# Changing a minibinder against UspA

The target is UspA, a universal stress protein; the sequence used may be just one domain of it.

Target sequence: MQISRILFPTDFSHDAEHAFQYALTFAREFGAELHLLHVIYFPPQTPEYDIGQVIDGLVKNAETSLNKLVESVPDPHPIFHMDVQVGVEHIEITKCAEREKIDLIVMGTRGRTGLSHVFLGSVAERVVRHASCPVLTVKVPARKGGETAKGESAT

Starting minibinder, 67 residues: RIRFYEDVDDPSALEELEEEEDENADSVRLFPKKSEDPEEQYELGKMIYDALPEDVDLEVIVFSPNQ

The two are predicted to dock like this:
Amino acid sequence: MQISRILFPTDFSHDAEHAFQYALTFAREFGAELHLLHVIYFPPQTPEYDIGQVIDGLVKNAETSLNKLVESVPDPHPIFHMDVQVGVEHIEITKCAEREKIDLIVMGTRGRTGLSHVFLGSVAERVVRHASCPVLTVKVPARKGGETAKGESAT
Amino acid sequence: RIRFYEDVDDPSALEELEEEEDENADSVRLFPKKSEDPEEQYELGKMIYDALPEDVDLEVIVFSPNQ
Repeated sequence: MQISRILFPTDFSHDAEHAFQYALTFAREFGAELHLLHVIYFPPQTPEYDIGQVIDGLVKNAETSLNKLVESVPDPHPIFHMDVQVGVEHIEITKCAEREKIDLIVMGTRGRTGLSHVFLGSVAERVVRHASCPVLTVKVPARKGGETAKGESAT
Repeated sequence: RIRFYEDVDDPSALEELEEEEDENADSVRLFPKKSEDPEEQYELGKMIYDALPEDVDLEVIVFSPNQ
């Protein structure tokens, strides 16, 4: 078994940041390339397309956030690939895994809700059911998830 | 510690795993593809576990192909 390509989808939450450390560890240990993906979920556009400037701004912000995440990683670091897609999260994640021939998806189980009692978030459950490759999920204890207990005004 | 759960096709079985969680530790779960050879599923689980921090357990959960 060889793991050469790992996909890490992120919504930039504290839970995702925690899961990133696992993805990074696996990429280092296996000598795998680490593919970072952010999916912008956006409601269906009107035929007039008048929200395109908003989407462009969201894409640029996401690209900036991914670059900062990569720049924060000390040596030795894996080869990184960064991608931003617009669509439905689980669909874009599974499409990316197929397109990039990903060997393992590493993701958090709690999205922006931060609910600690959920076994799998809806995105993670759908990815597990539909992905063409193995999926690894990381769930942090409620006391550590999002770090909200100490920094209640944190982002 | 590494635990294997095979032929999981019931979401309530996953809820039982959650009730057994250590509230002070990360829960790391691997979902291999059912279409993979069982030996390859075990190999993947071992590779992942060997890369994990020592205080982190791994659960390997194989969903039914009917899902």

The site centres on the target strand from V135 to K139, which pairs with binder strand 2. On one side, target M1, I3, Y22, F26 and F30 face binder helix 2 and nearby loops. On the other, target F119 and V128 face binder helix 1 and strand 3.

Nothing here is measured in a lab: both the structures and the effect of each change are computed. Every trial starts from the working design, the best so far, and is compared with it.

## The paired strand and its neighbours

Trial 1 is L30K+L44V. Binder L30, in strand 2, rests on target L136, while L44, in helix 2, meets target M1, I3 and P134. With this pair, predicted binding suffers badly. No reliable pose emerges, perhaps because lysine brings a charge onto a hydrophobic surface, though the shorter valine may contribute.

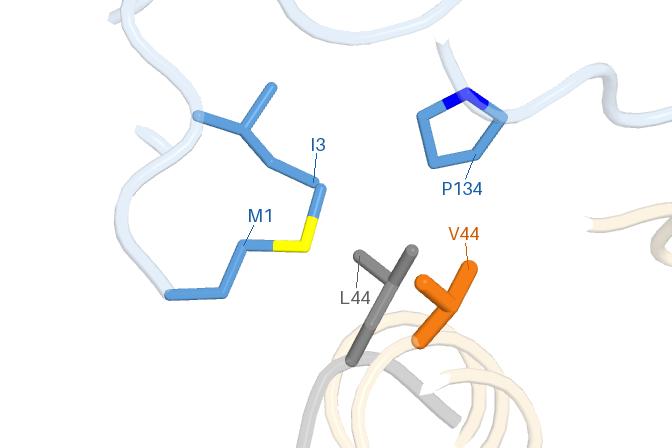
L44V beside target M1, I3 and P134, with the old side chain gray, the new one orange and target residues blue. Here and below, any dashes link polar atoms that lie close in one sampled model; the text goes by what most predictions agree on, which may be fewer bonds.

Trial 2 is S27Y+L30K, both in strand 2. S27 shares a backbone hydrogen bond with target K139, and L30 covers target L136. In this binder, the pair sharply reduces predicted binding. The placement is again uncertain. L30K, common to both trials, is the likelier cause, but is not tested alone.

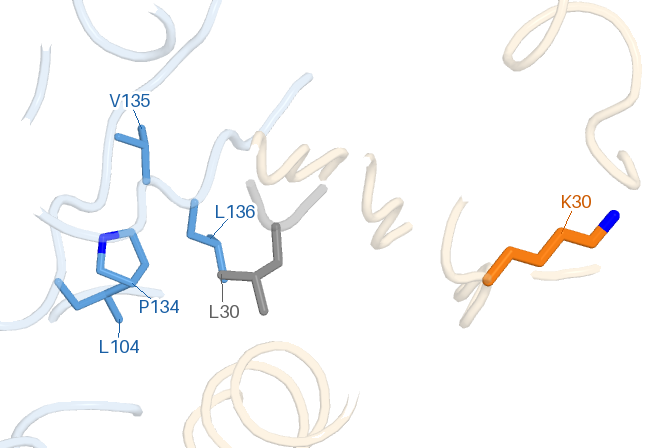
L30K, overlaid on the earlier pose, near target L104, P134 and L136.

Trial 3 is P11L+P32V+E40K. The old residues, in helix 1, strand 2 and helix 2, only graze target R129, P134 and M1, respectively. The variant is predicted to leave the binder better able to bind, and it becomes the working design. L11 now lies against target R129, while V32 and K40 stay marginal. Binder F31 gains target F119, and binder K33 trades contact with target S132 for a hydrogen bond to the R129 backbone. Leucine's added packing plausibly helps, as might removing prolines from a helix and a strand.

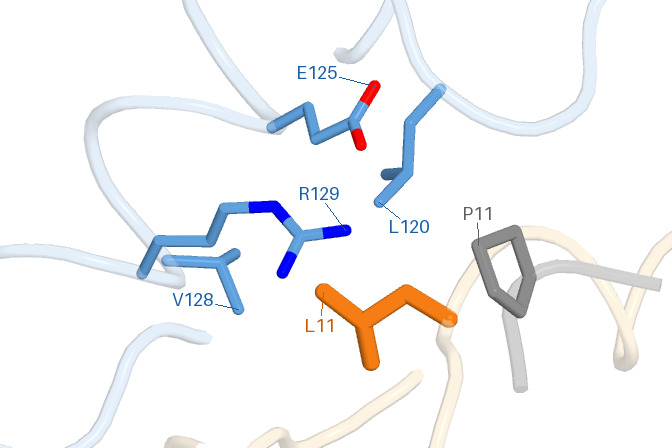
P11L with target L120, E125, V128 and R129.

Trial 4 is E21W+R29F+K33L. Loop residue E21 forms a salt bridge with target K139. In strand 2, R29 touches target F119 and pairs with T137, while K33 hydrogen-bonds to the target backbone at R129 and A131. Here, modelled binding suffers severely. No dependable complex forms; losing several polar interactions at once may be why.

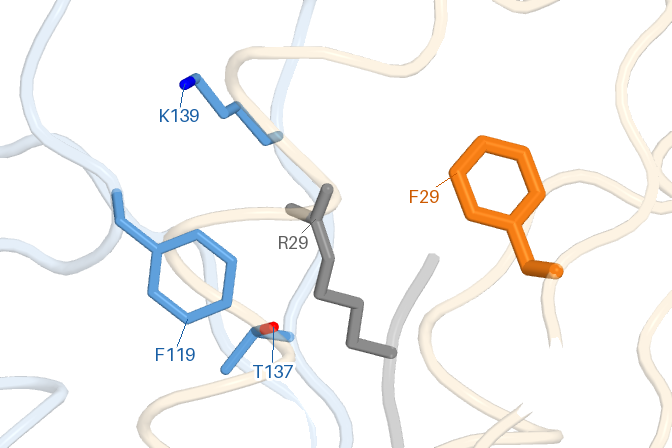
R29F, overlaid on the earlier pose, with target F119, T137 and K139.

Trial 5 is L17V+L30P+E43M. L17, in helix 1, touches target F119, L30 covers target L136, and E43, in helix 2, hydrogen-bonds to the target M1 backbone. The combination greatly reduces predicted binding. The binder finds no clear position, possibly because proline distorts the pairing strand.

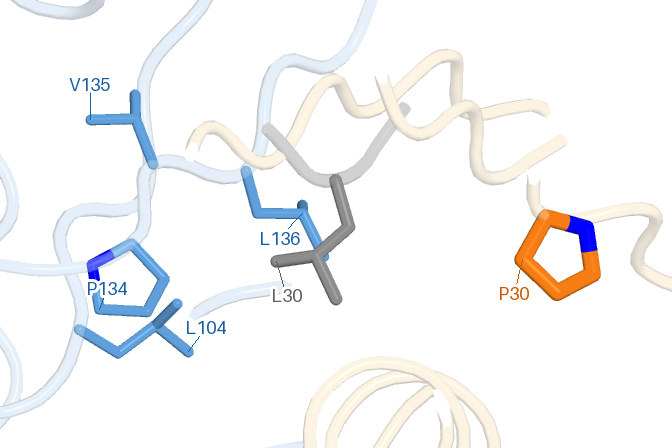
L30P, overlaid on the earlier pose, near target L104, V135 and L136.

Trial 6 is K33M+F63I. K33 bonds to the target backbone at R129 and A131, and F63, in strand 3, leans on target V128. The variant is expected to bind about as well, so the working design stays. M33 makes no lasting contact and I63 only brushes V128, suggesting that neither original side chain is essential.

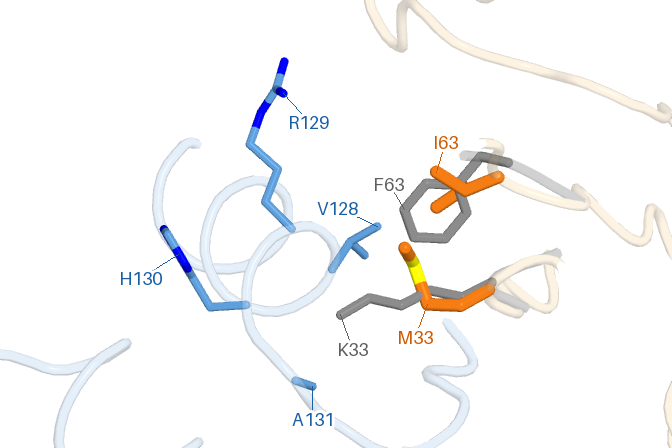
K33M+F63I beside target V128, R129 and A131.

Trial 7 is F31N+E43K. F31, in strand 2, sits among target F119, L120, V128 and T137 and pairs with V135; E43 bonds to target M1. With these changes, predicted binding suffers. N31 keeps the pairing and V128 and adds hydrogen bonds, but loses F119 and L120. K43 lets go of M1, and binder L14 and L17 leave F119. Polar bonds probably cannot replace the buried ring, although E43K may share the cost.

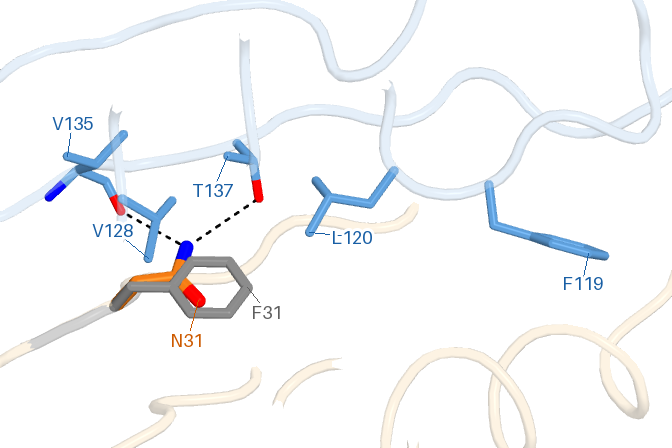
F31N among target F119, L120, V128, V135 and T137.

## The helices and loops at the rim

Trial 8 is A51P+Q67L. A51, at the end of helix 2, touches target F26, E29 and F30; terminal Q67 has no regular partner. In this binder, the pair does not appreciably alter predicted binding. P51 keeps F26 and E29, and L67 stays free. A helix end may accommodate proline more easily than its middle would.

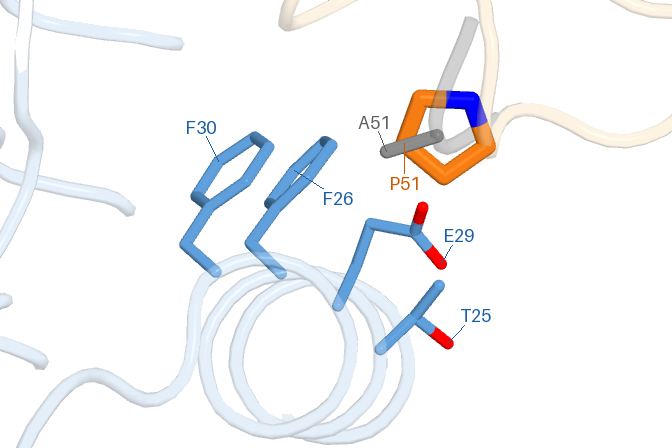
A51P against target T25, F26, E29 and F30.

Trial 9 is E23P+E36M, both in loops. E23 skims target P141 and R143, and E36 has no stable contact. The variant is predicted to leave the binder better able to bind, and both changes are carried forward. P23 remains peripheral, while M36 settles against target M1 and P134. Binder V32 and K40 join that patch and F63 reaches target R129, though binder E18 loses target F119 and M47 loses target I3. Methionine likely extends the hydrophobic contact, and proline may stiffen its loop; their effects are not separated.

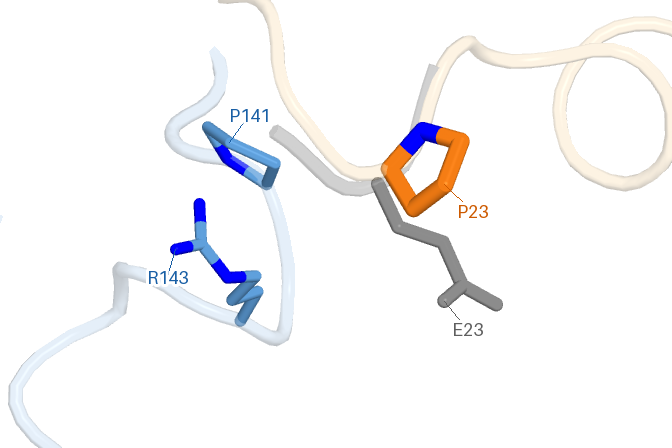
E23P near target P141 and R143.

Trial 10 is E6P+E15D. Loop residue E6 has no consistent contact, and E15, in helix 1, grazes target F119. For this pair, computed binding is essentially unaffected. The new residues are equally peripheral, which probably explains the result.

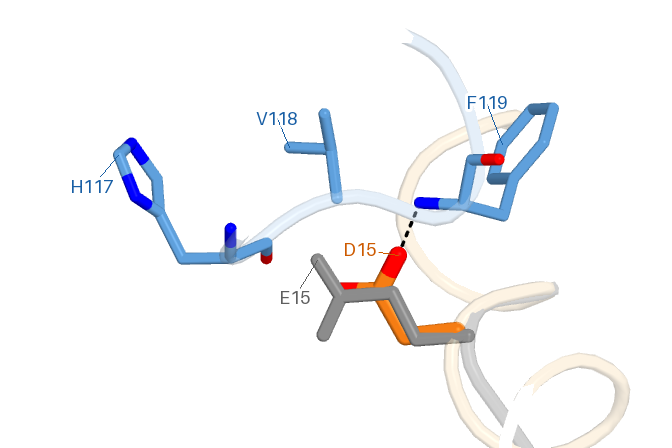
E15D near target H117, V118 and F119.

Trial 11 is V56E+F63Q. Loop residue V56 brushes target Y22, and F63 rests on target R129. The pair scarcely alters predicted binding and is not kept. E56 hydrogen-bonds to Y22, and Q63 to the target V128 backbone. These bonds may only repay the cost of displacing water.

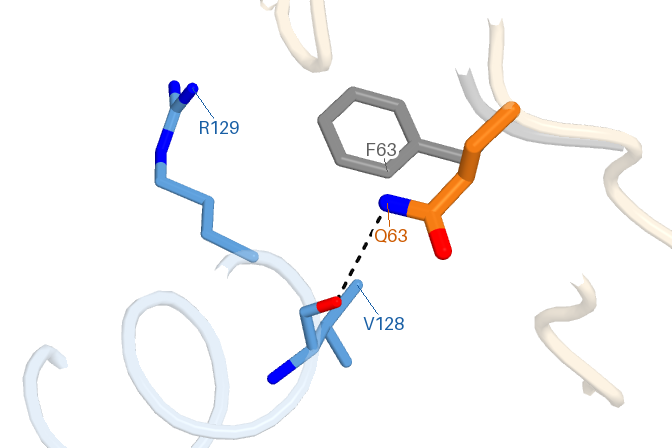
F63Q beside target V128 and R129.

Trial 12 is E21D+A25D+D26Y, in the loop before strand 2. E21 bridges to target K139, A25 grazes target P141, and D26 hydrogen-bonds to target H18 and Y22. The variant is expected to be less able to bind. D21 loses the salt bridge, D25 only skims K139 and P141, and Y26 moves to target V140 and P141. The new packing apparently does not make up for the lost polar anchors.

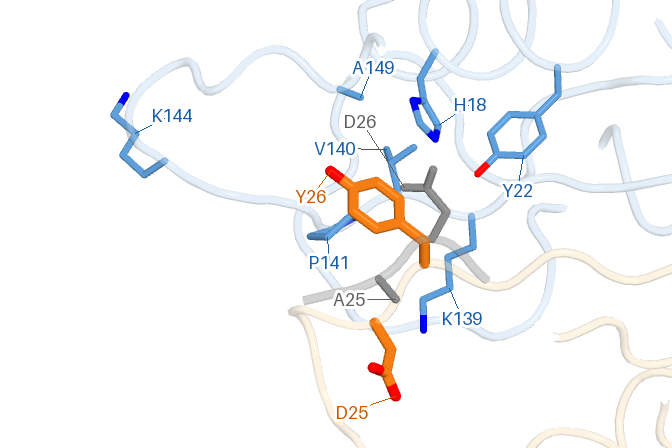
A25D+D26Y with target H18, Y22, K139, V140 and P141.

Trial 13 is E15D+A51L. E15 lightly touches target F119, and A51 meets target F26, E29 and F30. Here, predicted binding is about unchanged. D15 stays marginal and L51 keeps alanine's partners, while binder I48 loses target F30. The extra bulk may simply redistribute the packing.

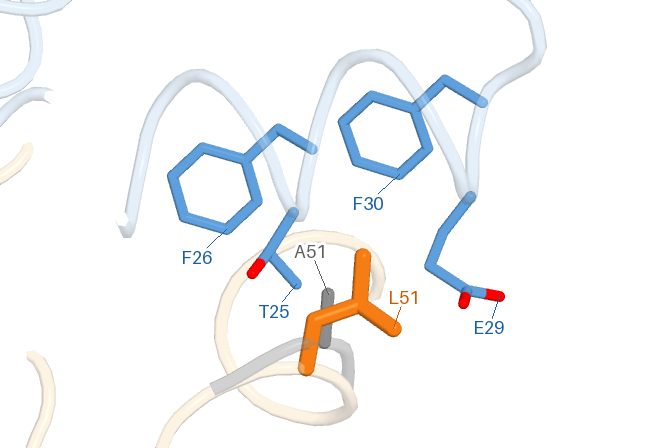
A51L against target T25, F26, E29 and F30.

## The hydrophobic patches on either side of the strand

Trial 14 is E18L+L44M+I48S. E18, in helix 1, forms a salt bridge with target K139. In helix 2, L44 meets target M1, I3 and P134, and I48 meets target F26, F30 and L136. The combination greatly reduces predicted binding. No trustworthy pose remains. Serine may leave the hydrophobic patch unfilled, with the lost charge pair adding to the cost.

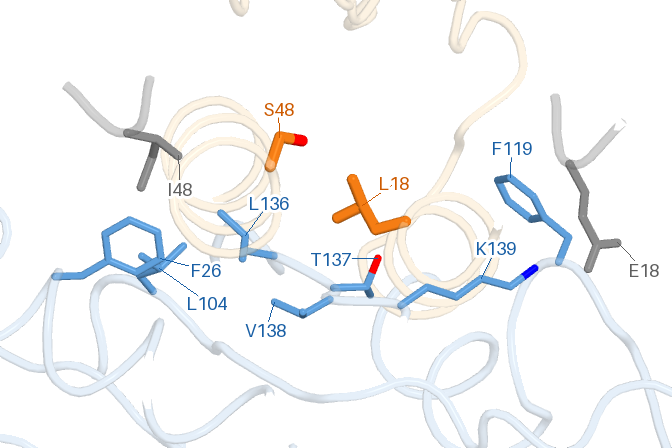
E18L+I48S, overlaid on the earlier pose, with target F26, F119, L136 and K139.

Trial 15 is L14M+R29H+L52S. L14, in helix 1, and R29 both touch target F119; L52, just past helix 2, covers target Y22 and F26. The variant is predicted to bind less well. M14 and H29 preserve their contacts, but S52 hardly reaches F26, and binder E21 loses its bridge to target K139. Either loss could explain the decline.

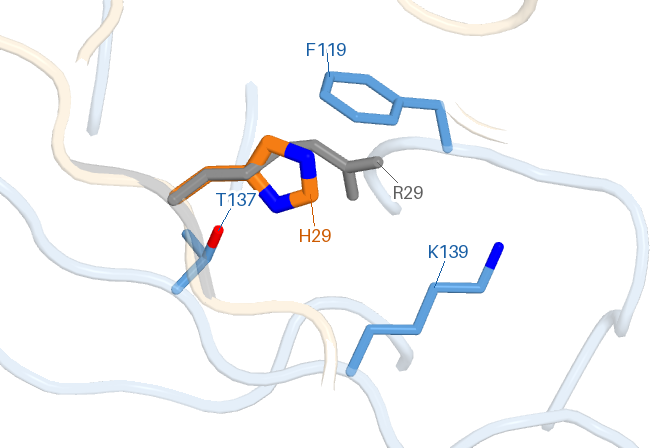
R29H with target F119, T137 and K139.

Trial 16 is D22W+F31L+K33F. Loop residue D22 grazes target P141, F31 nestles among target F119, L120, V128 and T137, and K33 bonds to the target backbone. With these changes, modelled binding suffers heavily. W22 finds no partner, F33 lies on target R129, and L31 retains only V128 and the strand pairing. Since K33M is tolerated and F31N also accompanies a decline, the missing ring at 31 is the leading suspect.

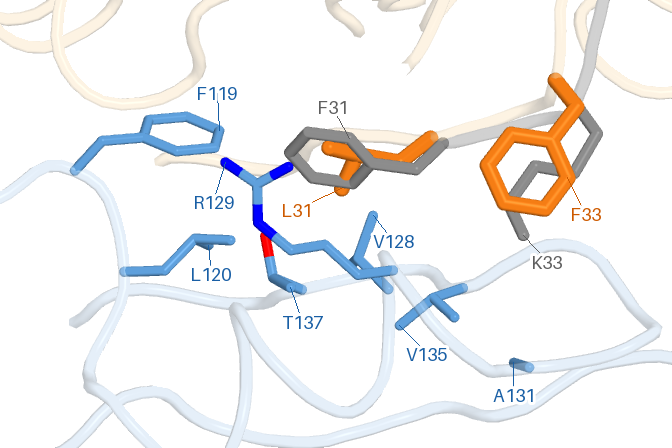
F31L+K33F among target F119, L120, V128, R129 and T137.

Trial 17 is I48V+A51S+P53D. I48 and A51 sit against target F26 and F30, and loop residue P53 skims target Y22. In this binder, the set leaves predicted binding much the same. V48 and S51 lose F30 but keep their other partners, and D53 makes no lasting contact. Unlike serine at 48, valine presumably preserves enough hydrophobic cover.

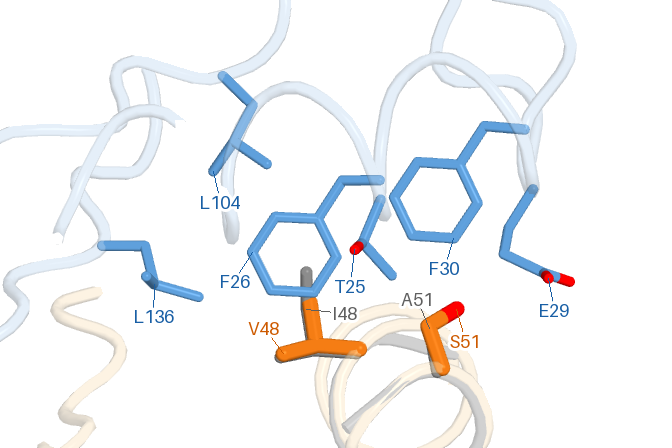
I48V+A51S with target F26, E29, F30 and L136.

Trial 18 is L17D+L30R. L17 rests on target F119, and L30 on target L136. The variant is expected to be far less able to bind. There is no reliable pose to inspect, but charges placed on both hydrophobic patches are a likely cause.

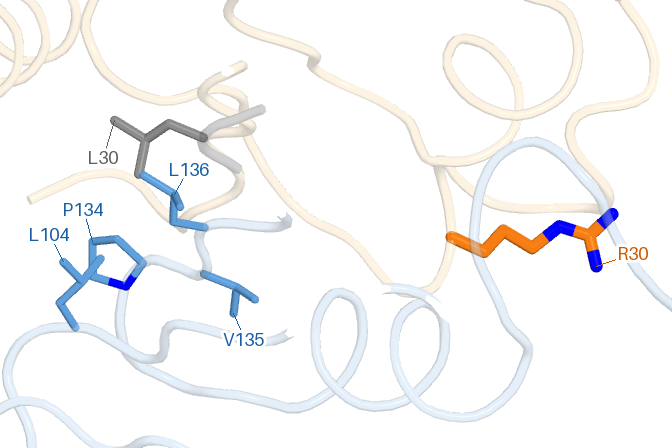
L30R, overlaid on the earlier pose, near target L104, P134 and L136.

## The whole interface

The best design overall comes from trial 9 and carries P11L+E23P+P32V+E36M+E40K. It is predicted to bind better than the starting design, with a confidently modelled interface.

Final sequence: RIRFYEDVDDLSALEELEEEEDPNADSVRLFVKKSMDPEKQYELGKMIYDALPEDVDLEVIVFSPNQ

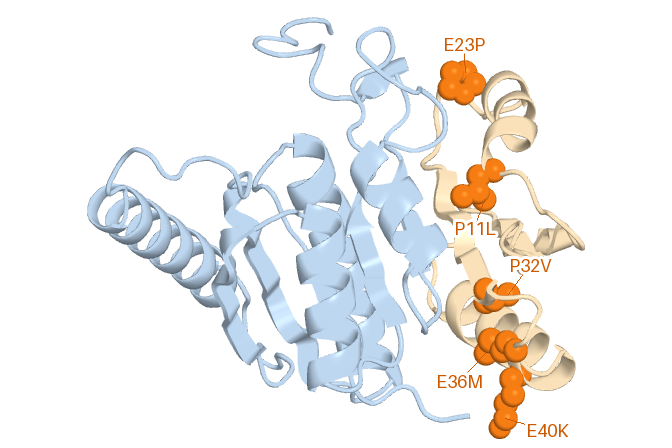
The final complex, with the target pale blue, the binder pale orange and side chains that differ from the start as orange spheres.

The predictions favor a binder strand paired with target V135 to K139 and flanked by hydrophobic side chains. On one face, they favor leucine at binder position 30, with nonpolar residues at 44, 48 and 52 covering the patch around target F26, P134 and L136. On the other, they favor phenylalanine at 31 and leucines along helix 1 near target F119 and R129. Methionine at 36 appears to extend the packing, while binder E18 and E21 pair with target K139, and binder D26 anchors to target H18 and Y22.

Binder positions 15, 51 and 63 look permissive. The predictions disfavor charge or proline at 30, smaller side chains at 31, serine at 48 or 52, and removal of the acidic anchors. Because every trial combines changes, each of these preferences remains an inference.